# A nanobody against an Erythrobacteraceae Fe-S cluster protein

The starting design is a 121-residue nanobody modelled against a largely helical surface of an Fe-S cluster protein from Erythrobacteraceae.

Target sequence: MLAATVELANWPLLDGAPLHGRARSDTCGSALELDVMPDGTGDIGQVGMQVRACAVGQASAAIFARHAKGRSPMDIAHTLDEIVGWLKNDGPMPDWPDLGLIAPAREHRGRHGAILLPWKAALEALSTSRSLG

Starting design: EVQLVESGGGLVKPGGSLRLSCAASGFAVRDRSMAWFRQAPGKEREFVSAIYPRGIIVYVDSVKGRFTISRDNAKNSLYLQMNSLRAEDTAVYYCAAQRPRRGSTPLKLYWGQGTLVTVSS

The predicted pose of the binder on its target:
Amino acid sequence: MLAATVELANWPLLDGAPLHGRARSDTCGSALELDVMPDGTGDIGQVGMQVRACAVGQASAAIFARHAKGRSPMDIAHTLDEIVGWLKNDGPMPDWPDLGLIAPAREHRGRHGAILLPWKAALEALSTSRSLG
Amino acid sequence: EVQLVESGGGLVKPGGSLRLSCAASGFAVRDRSMAWFRQAPGKEREFVSAIYPRGIIVYVDSVKGRFTISRDNAKNSLYLQMNSLRAEDTAVYYCAAQRPRRGSTPLKLYWGQGTLVTVSS
């Protein structure tokens, strides 16, 4: 838990990033703001975050950030769908690397919202890059 | 063997409607992330819409409110209902499906051969 706080310092918010997302958990008050610099194909090139969350939410954010580079919008939405299923006992844990580190938090329903924040924020950020409408 | 076969494209006037179909074989559509993409002449292929096994649906902003993605698990098919069509919707439309993923590799897709939609007076 302390290590996640230190690790998150590697991903400060990004000046000039064109894509932004945010997510909040109503159950525990955790919040995450995400900046995304896309690559030339529209996949994630670089991320930056501000995380105000419990230890589980901080760990989830770090796990997301470690492995976000190169992910497409479809990858992000697919992973979010699988995490939701896993948390509801309606499918296996997704194969996102290091997600097993927070697997014990599945047994604590109040923490589920915090786990989802990085993927929810990323999907919002990546969806706004397609058009203004 | 995985196959995706699109149909339903054609010529339509601005403001008109078309319904695209994608017949899938070799996997169940209910179990896979499925998507529509399009490619206009001289442009890169772009994302249009996707539907995910547990009900997440995504649209690119330019088609929100006009296009509706859906699937029929009994017919093993994916659909795109396109209403209020505009000239800029002219493109070859491709059905795509999640390939099985291994580890941390990015999501890879199976692709259909495409169906042409032309929106013109």

All three binding loops, CDR1 to CDR3, meet the target helix that carries M74, H78 and D81. CDR2 also reaches target D90 and L123, while CDR3 extends to target loop residues R71, D95 and P97. Numbering is sequential along each chain and follows no antibody scheme. All structures and binding outcomes here are computational estimates, and none has been measured.

## 1. R54T

In CDR2, binder R54 forms salt bridges and hydrogen bonds with target D81 and D90, and lies against target D81 and G85. Replacing it with threonine greatly reduces predicted target engagement relative to the start.

The mutant has no reliable modelled placement. Threonine is short and neutral, so it probably cannot stand in for arginine at this acidic patch.

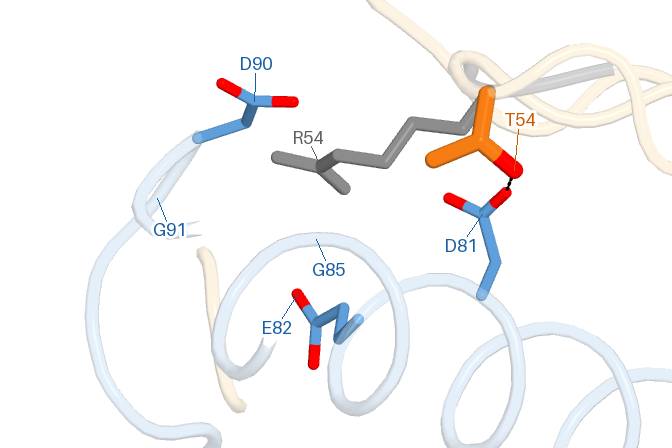
Close-up of R54T with target D81, E82, G85, D90 and G91, showing the old side chain in gray, the new in orange and target residues in blue. These views use one predicted model apiece and draw its polar contacts as dashes; the text counts only contacts that most of the models share.

## 2. S33L

Binder S33, in CDR1, hydrogen-bonds to target H78. By the model's reckoning, the S33L mutant is a far weaker binder than the running best.

Its position on the target is uncertain. Leucine removes the hydroxyl and adds bulk, and either change could disturb the fit against the histidine.

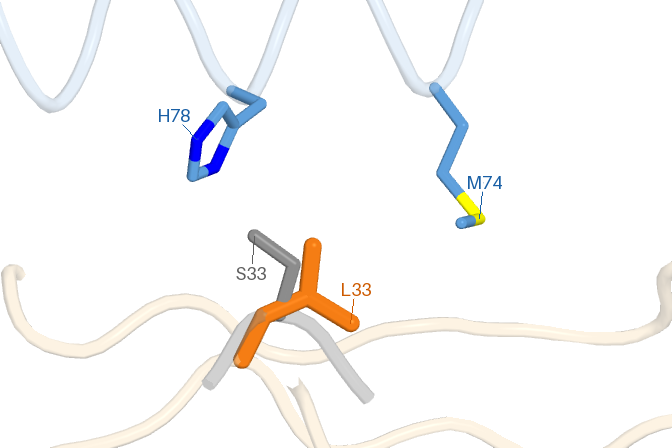
Close-up of S33L with target M74 and H78.

## 3. P53S

Binder P53, in CDR2, only grazes target D81. Under P53S, the interface is predicted to become much weaker.

No convincing complex emerges. Since the proline makes so little contact, its value may lie in restraining the loop backbone.

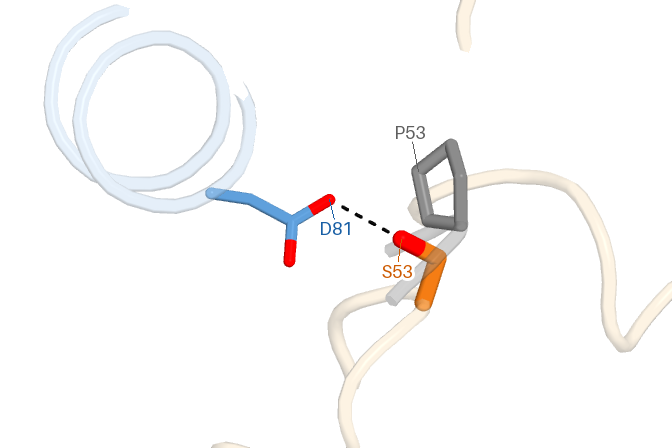
Close-up of P53S with target D81.

## 4. I56L

Binder I56, also in CDR2, rests against target L80 and D81. Changing it to leucine improves predicted engagement, and I56L is carried forward in the running best.

In this model L56 lies against target A77 instead. Moving the branch farther from the backbone may let an equally hydrophobic side chain fit the helix better.

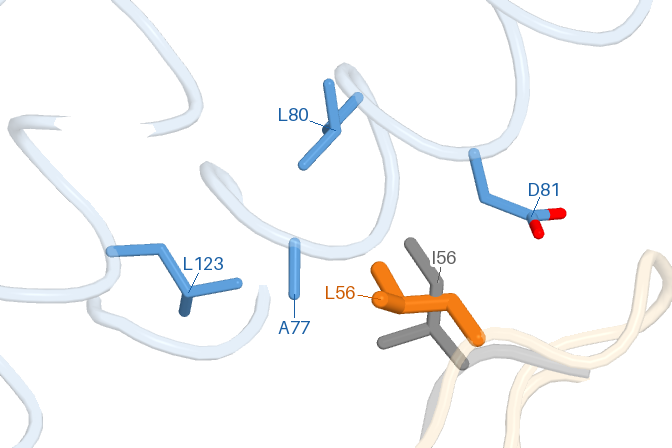
Close-up of I56L with target A77, L80, D81 and L123.

## 5. L107Q

In CDR3, binder L107 covers target M74 and H78, and its backbone hydrogen-bonds to target D75. The model rates the L107Q mutant a much weaker binder than the running best.

It cannot be placed with confidence. A polar amide is probably a poor substitute for hydrocarbon against the methionine.

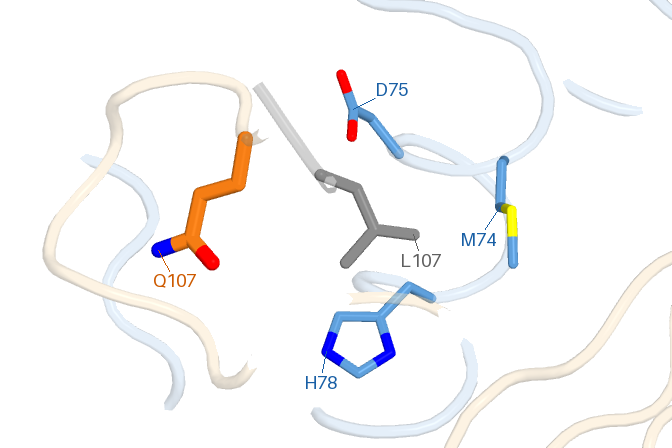
Close-up of L107Q with target M74, D75 and H78.

## 6. L107I

The same binder leucine, in contact with target M74, D75 and H78, now becomes isoleucine. The interface is predicted to become stronger, and L107I joins I56L in the running best.

I107 keeps the backbone hydrogen bond and nestles against target D75 as well as M74 and H78. Elsewhere, binder R101 gains a hydrogen bond to target H78, and the backbones of binder L56 and S104 bond to target D81 and R71, respectively. Binder R54 leaves target G85. Isoleucine's shape may help seat the loops more closely.

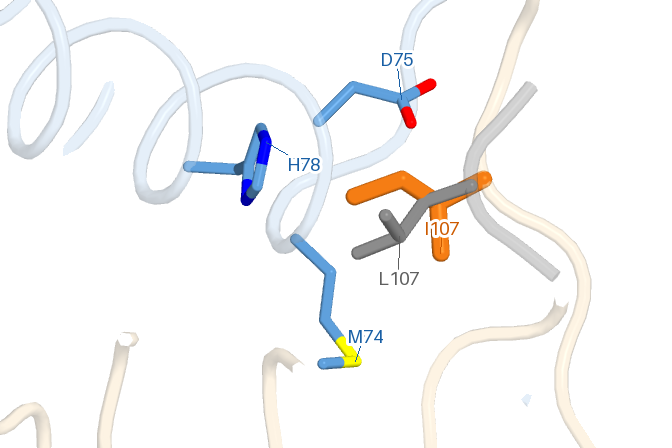
Close-up of L107I with target M74, D75 and H78.

## 7. Q98F

Binder Q98, in CDR3, now makes only glancing contact with target H78. Phenylalanine here sharply reduces predicted engagement relative to the running best.

F98 meets target M74, binder P100 meets target H78, and binder R102 forms a salt bridge with target E82. However, binder Y52 loses target M74, and binder R101 and S104 lose their hydrogen bonds to target H78 and R71. The ring seems to make new contacts by displacing more useful ones.

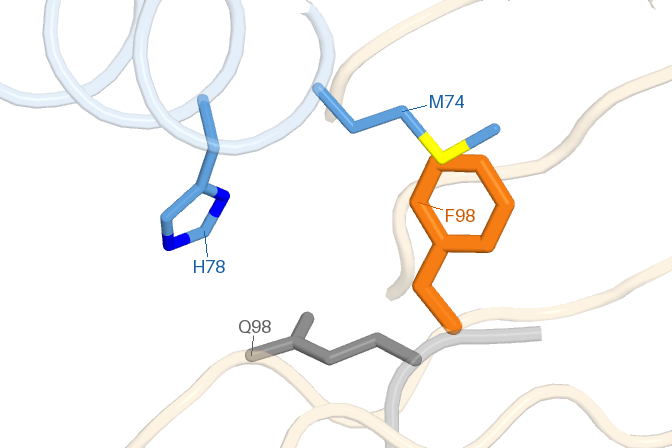
Close-up of Q98F with target M74 and H78.

## 8. I107W

Binder I107 sits against target M74, D75 and H78. By the model's estimate, the I107W mutant binds far more weakly than the running best.

No dependable arrangement is found, and the indole is probably too large. Taken with the glutamine result, this suggests that the site selects for both nonpolar character and moderate size.

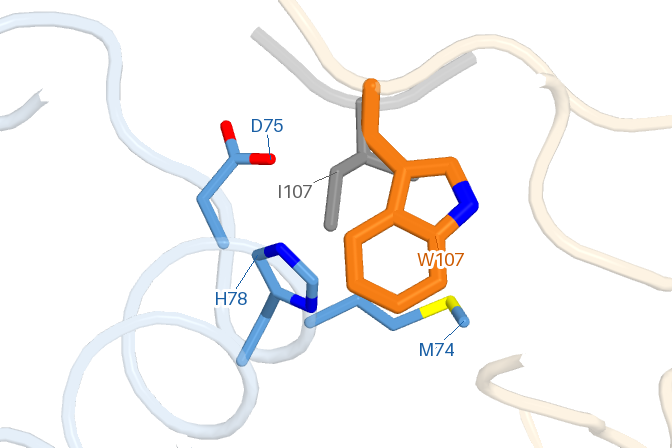
Close-up of I107W with target M74, D75 and H78.

## 9. Q98T

Binder Q98, which brushes target H78, becomes threonine. Under this mutation, the interface is expected to weaken greatly.

T98 just reaches target M74. Binder R54 gains contact with target G85 and a salt bridge to target D90. Binder L56, which in the running best touches target L80 and D81, loses those contacts and its backbone hydrogen bond. A change in CDR3 thus appears to shift how CDR2 sits.

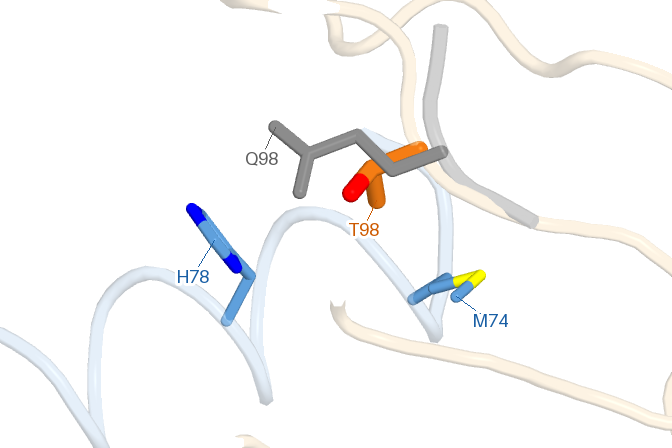
Close-up of Q98T with target M74 and H78.

## 10. S104Y

Binder S104, in CDR3, touches target D95 and hydrogen-bonds through its backbone to target R71. Tyrosine here improves predicted engagement, so the running best now carries I56L, S104Y and L107I.

Y104 lies against target R71, W96 and P97, and hydrogen-bonds to target R71 and the backbone of target H67. The backbone of binder G103 also gains a bond to target D95. Tyrosine probably suits this patch because its ring offers a broad surface while its hydroxyl reaches more distant polar partners.

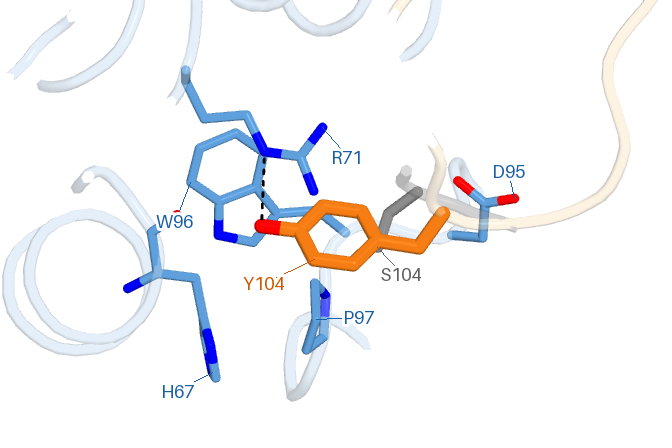
Close-up of S104Y with target H67, R71, D95, W96 and P97.

## 11. P53N

Binder P53, still in faint contact with target D81, becomes asparagine. The model judges this mutant a far weaker binder than the running best.

The N53 backbone hydrogen-bonds to target D81, and binder R101 moves away from the like charge of target R71. Yet binder S33 loses its bond to target H78, and binder A35 loses target M74. As with serine, removing the proline may relax a loop shape on which other contacts depend.

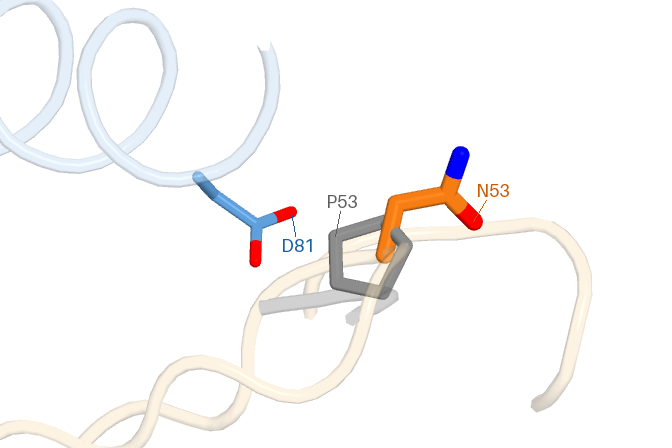
Close-up of P53N with target D81.

## 12. Y104P

Binder Y104 spans target H67, R71, W96 and P97. Under Y104P, the computed interface becomes much weaker.

Proline retains only the contact with target P97. Binder R101 and G103 also lose their hydrogen bonds to target H78 and D95. The likely cost is the missing ring and hydroxyl, perhaps compounded by backbone strain.

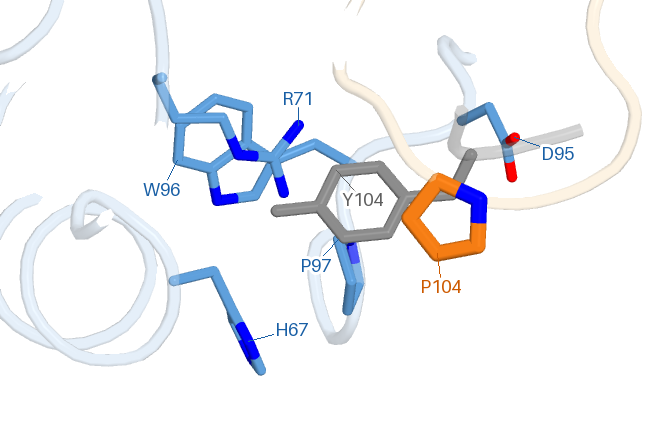
Close-up of Y104P with target H67, R71, D95, W96 and P97.

## 13. G55H

Binder G55, in CDR2, skims target D81. Histidine in its place greatly lowers predicted engagement relative to the running best.

H55 likewise makes little contact with target D81, while binder R101, G103 and I107 lose their respective interactions with target H78, D95 and M74. The local contacts do not explain this, though the loop may need a backbone conformation that favors glycine.

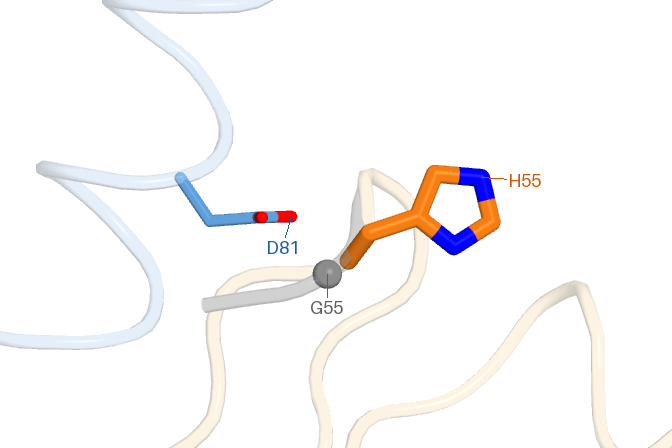
Close-up of G55H with target D81.

## 14. Q98T in the S104Y background

Binder Q98 still grazes target H78, and threonine is tried again with binder Y104 present. By the model's reckoning, this mutant is far weaker than the running best.

T98 has no lasting target contact. Binder R54 gains a salt bridge to target D81, but binder R101 loses its bond to target H78. The losses differ among the Q98 mutants, suggesting that glutamine supports the interface indirectly.

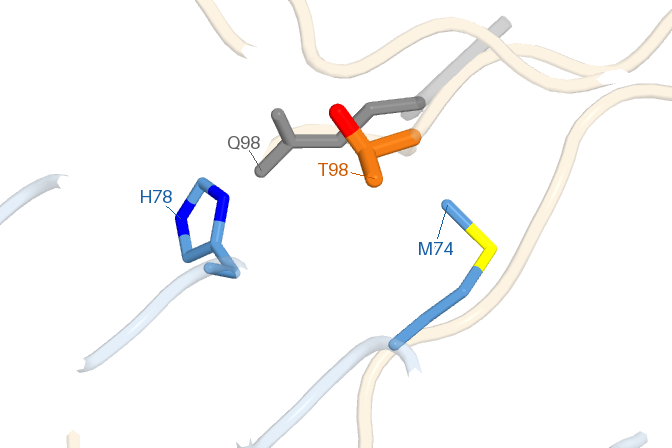
Close-up of Q98T with target M74 and H78.

## 15. L109M

Binder L109, in CDR3, leans on target M74. Under L109M, the interface is predicted to become weaker.

M109 keeps that contact, but binder I107 loses it, and binder R101 and G103 lose their bonds to target H78 and D95. Flexible methionine may brace CDR3 less well than branched leucine.

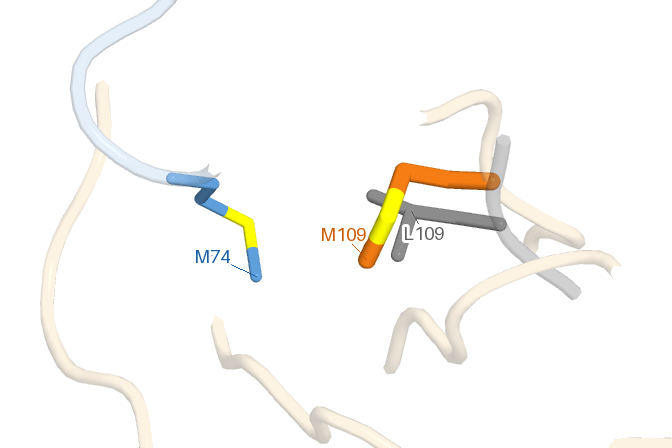
Close-up of L109M with target M74.

## 16. L56Y

Binder L56 now lies along target A77, L80 and D81, with a backbone hydrogen bond to the aspartate. Changing it to tyrosine sharply reduces predicted engagement.

The mutant has no trustworthy placement. A site that accepts isoleucine and leucine may lack room for an aromatic ring.

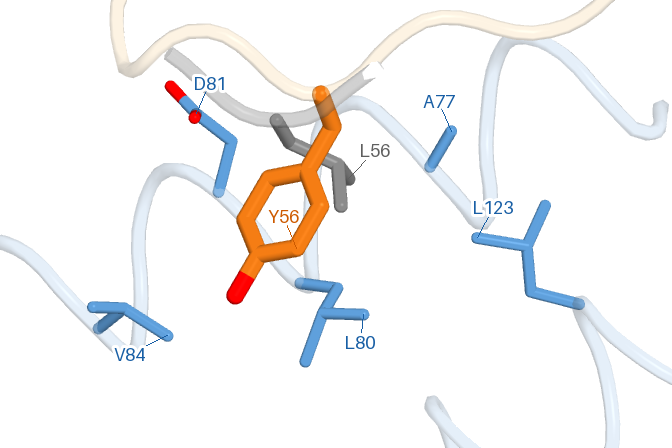
Close-up of L56Y with target A77, L80, D81, V84 and L123.

## The resulting design and the target's preferences

The best design overall carries I56L, S104Y and L107I. It is predicted to bind far better than the start, with moderate confidence in the modelled interface.

Final design: EVQLVESGGGLVKPGGSLRLSCAASGFAVRDRSMAWFRQAPGKEREFVSAIYPRGLIVYVDSVKGRFTISRDNAKNSLYLQMNSLRAEDTAVYYCAAQRPRRGYTPIKLYWGQGTLVTVSS

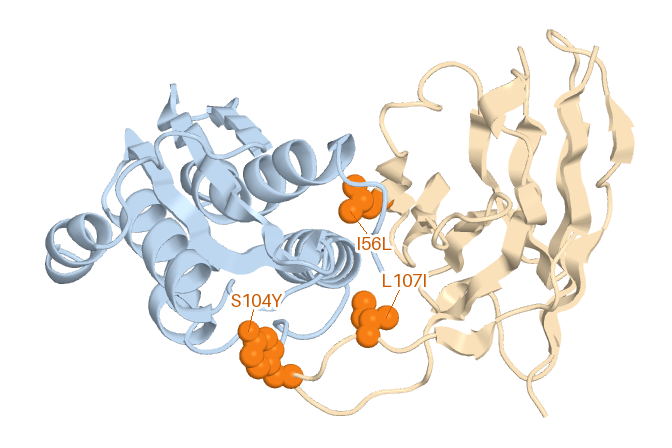
The whole final complex, with the target pale blue, the binder pale orange and the side chains that differ from the start as orange spheres.

Along the target helix from M74 to D81, the predictions favor medium-sized, branched hydrophobic side chains: binder L56, I107 and L109. They also favor small, polar S33 facing target H78, long, positive R54 by target D81 and D90, and the ring and hydroxyl of Y104 among target H67, R71, W96 and P97. Binder Y52 lies on the helix too, and framework residues F37, E46, F47 and D61 meet the target's C-terminal end, though none of these is varied here.

The predictions further favor keeping binder P53, G55 and Q98, which touch little but may hold the loops in shape. They argue against large aromatics at binder positions 56 and 107, a polar amide at 107, methionine at 109, hydrophobic bulk at 33 and short replacements for R54 or Y104.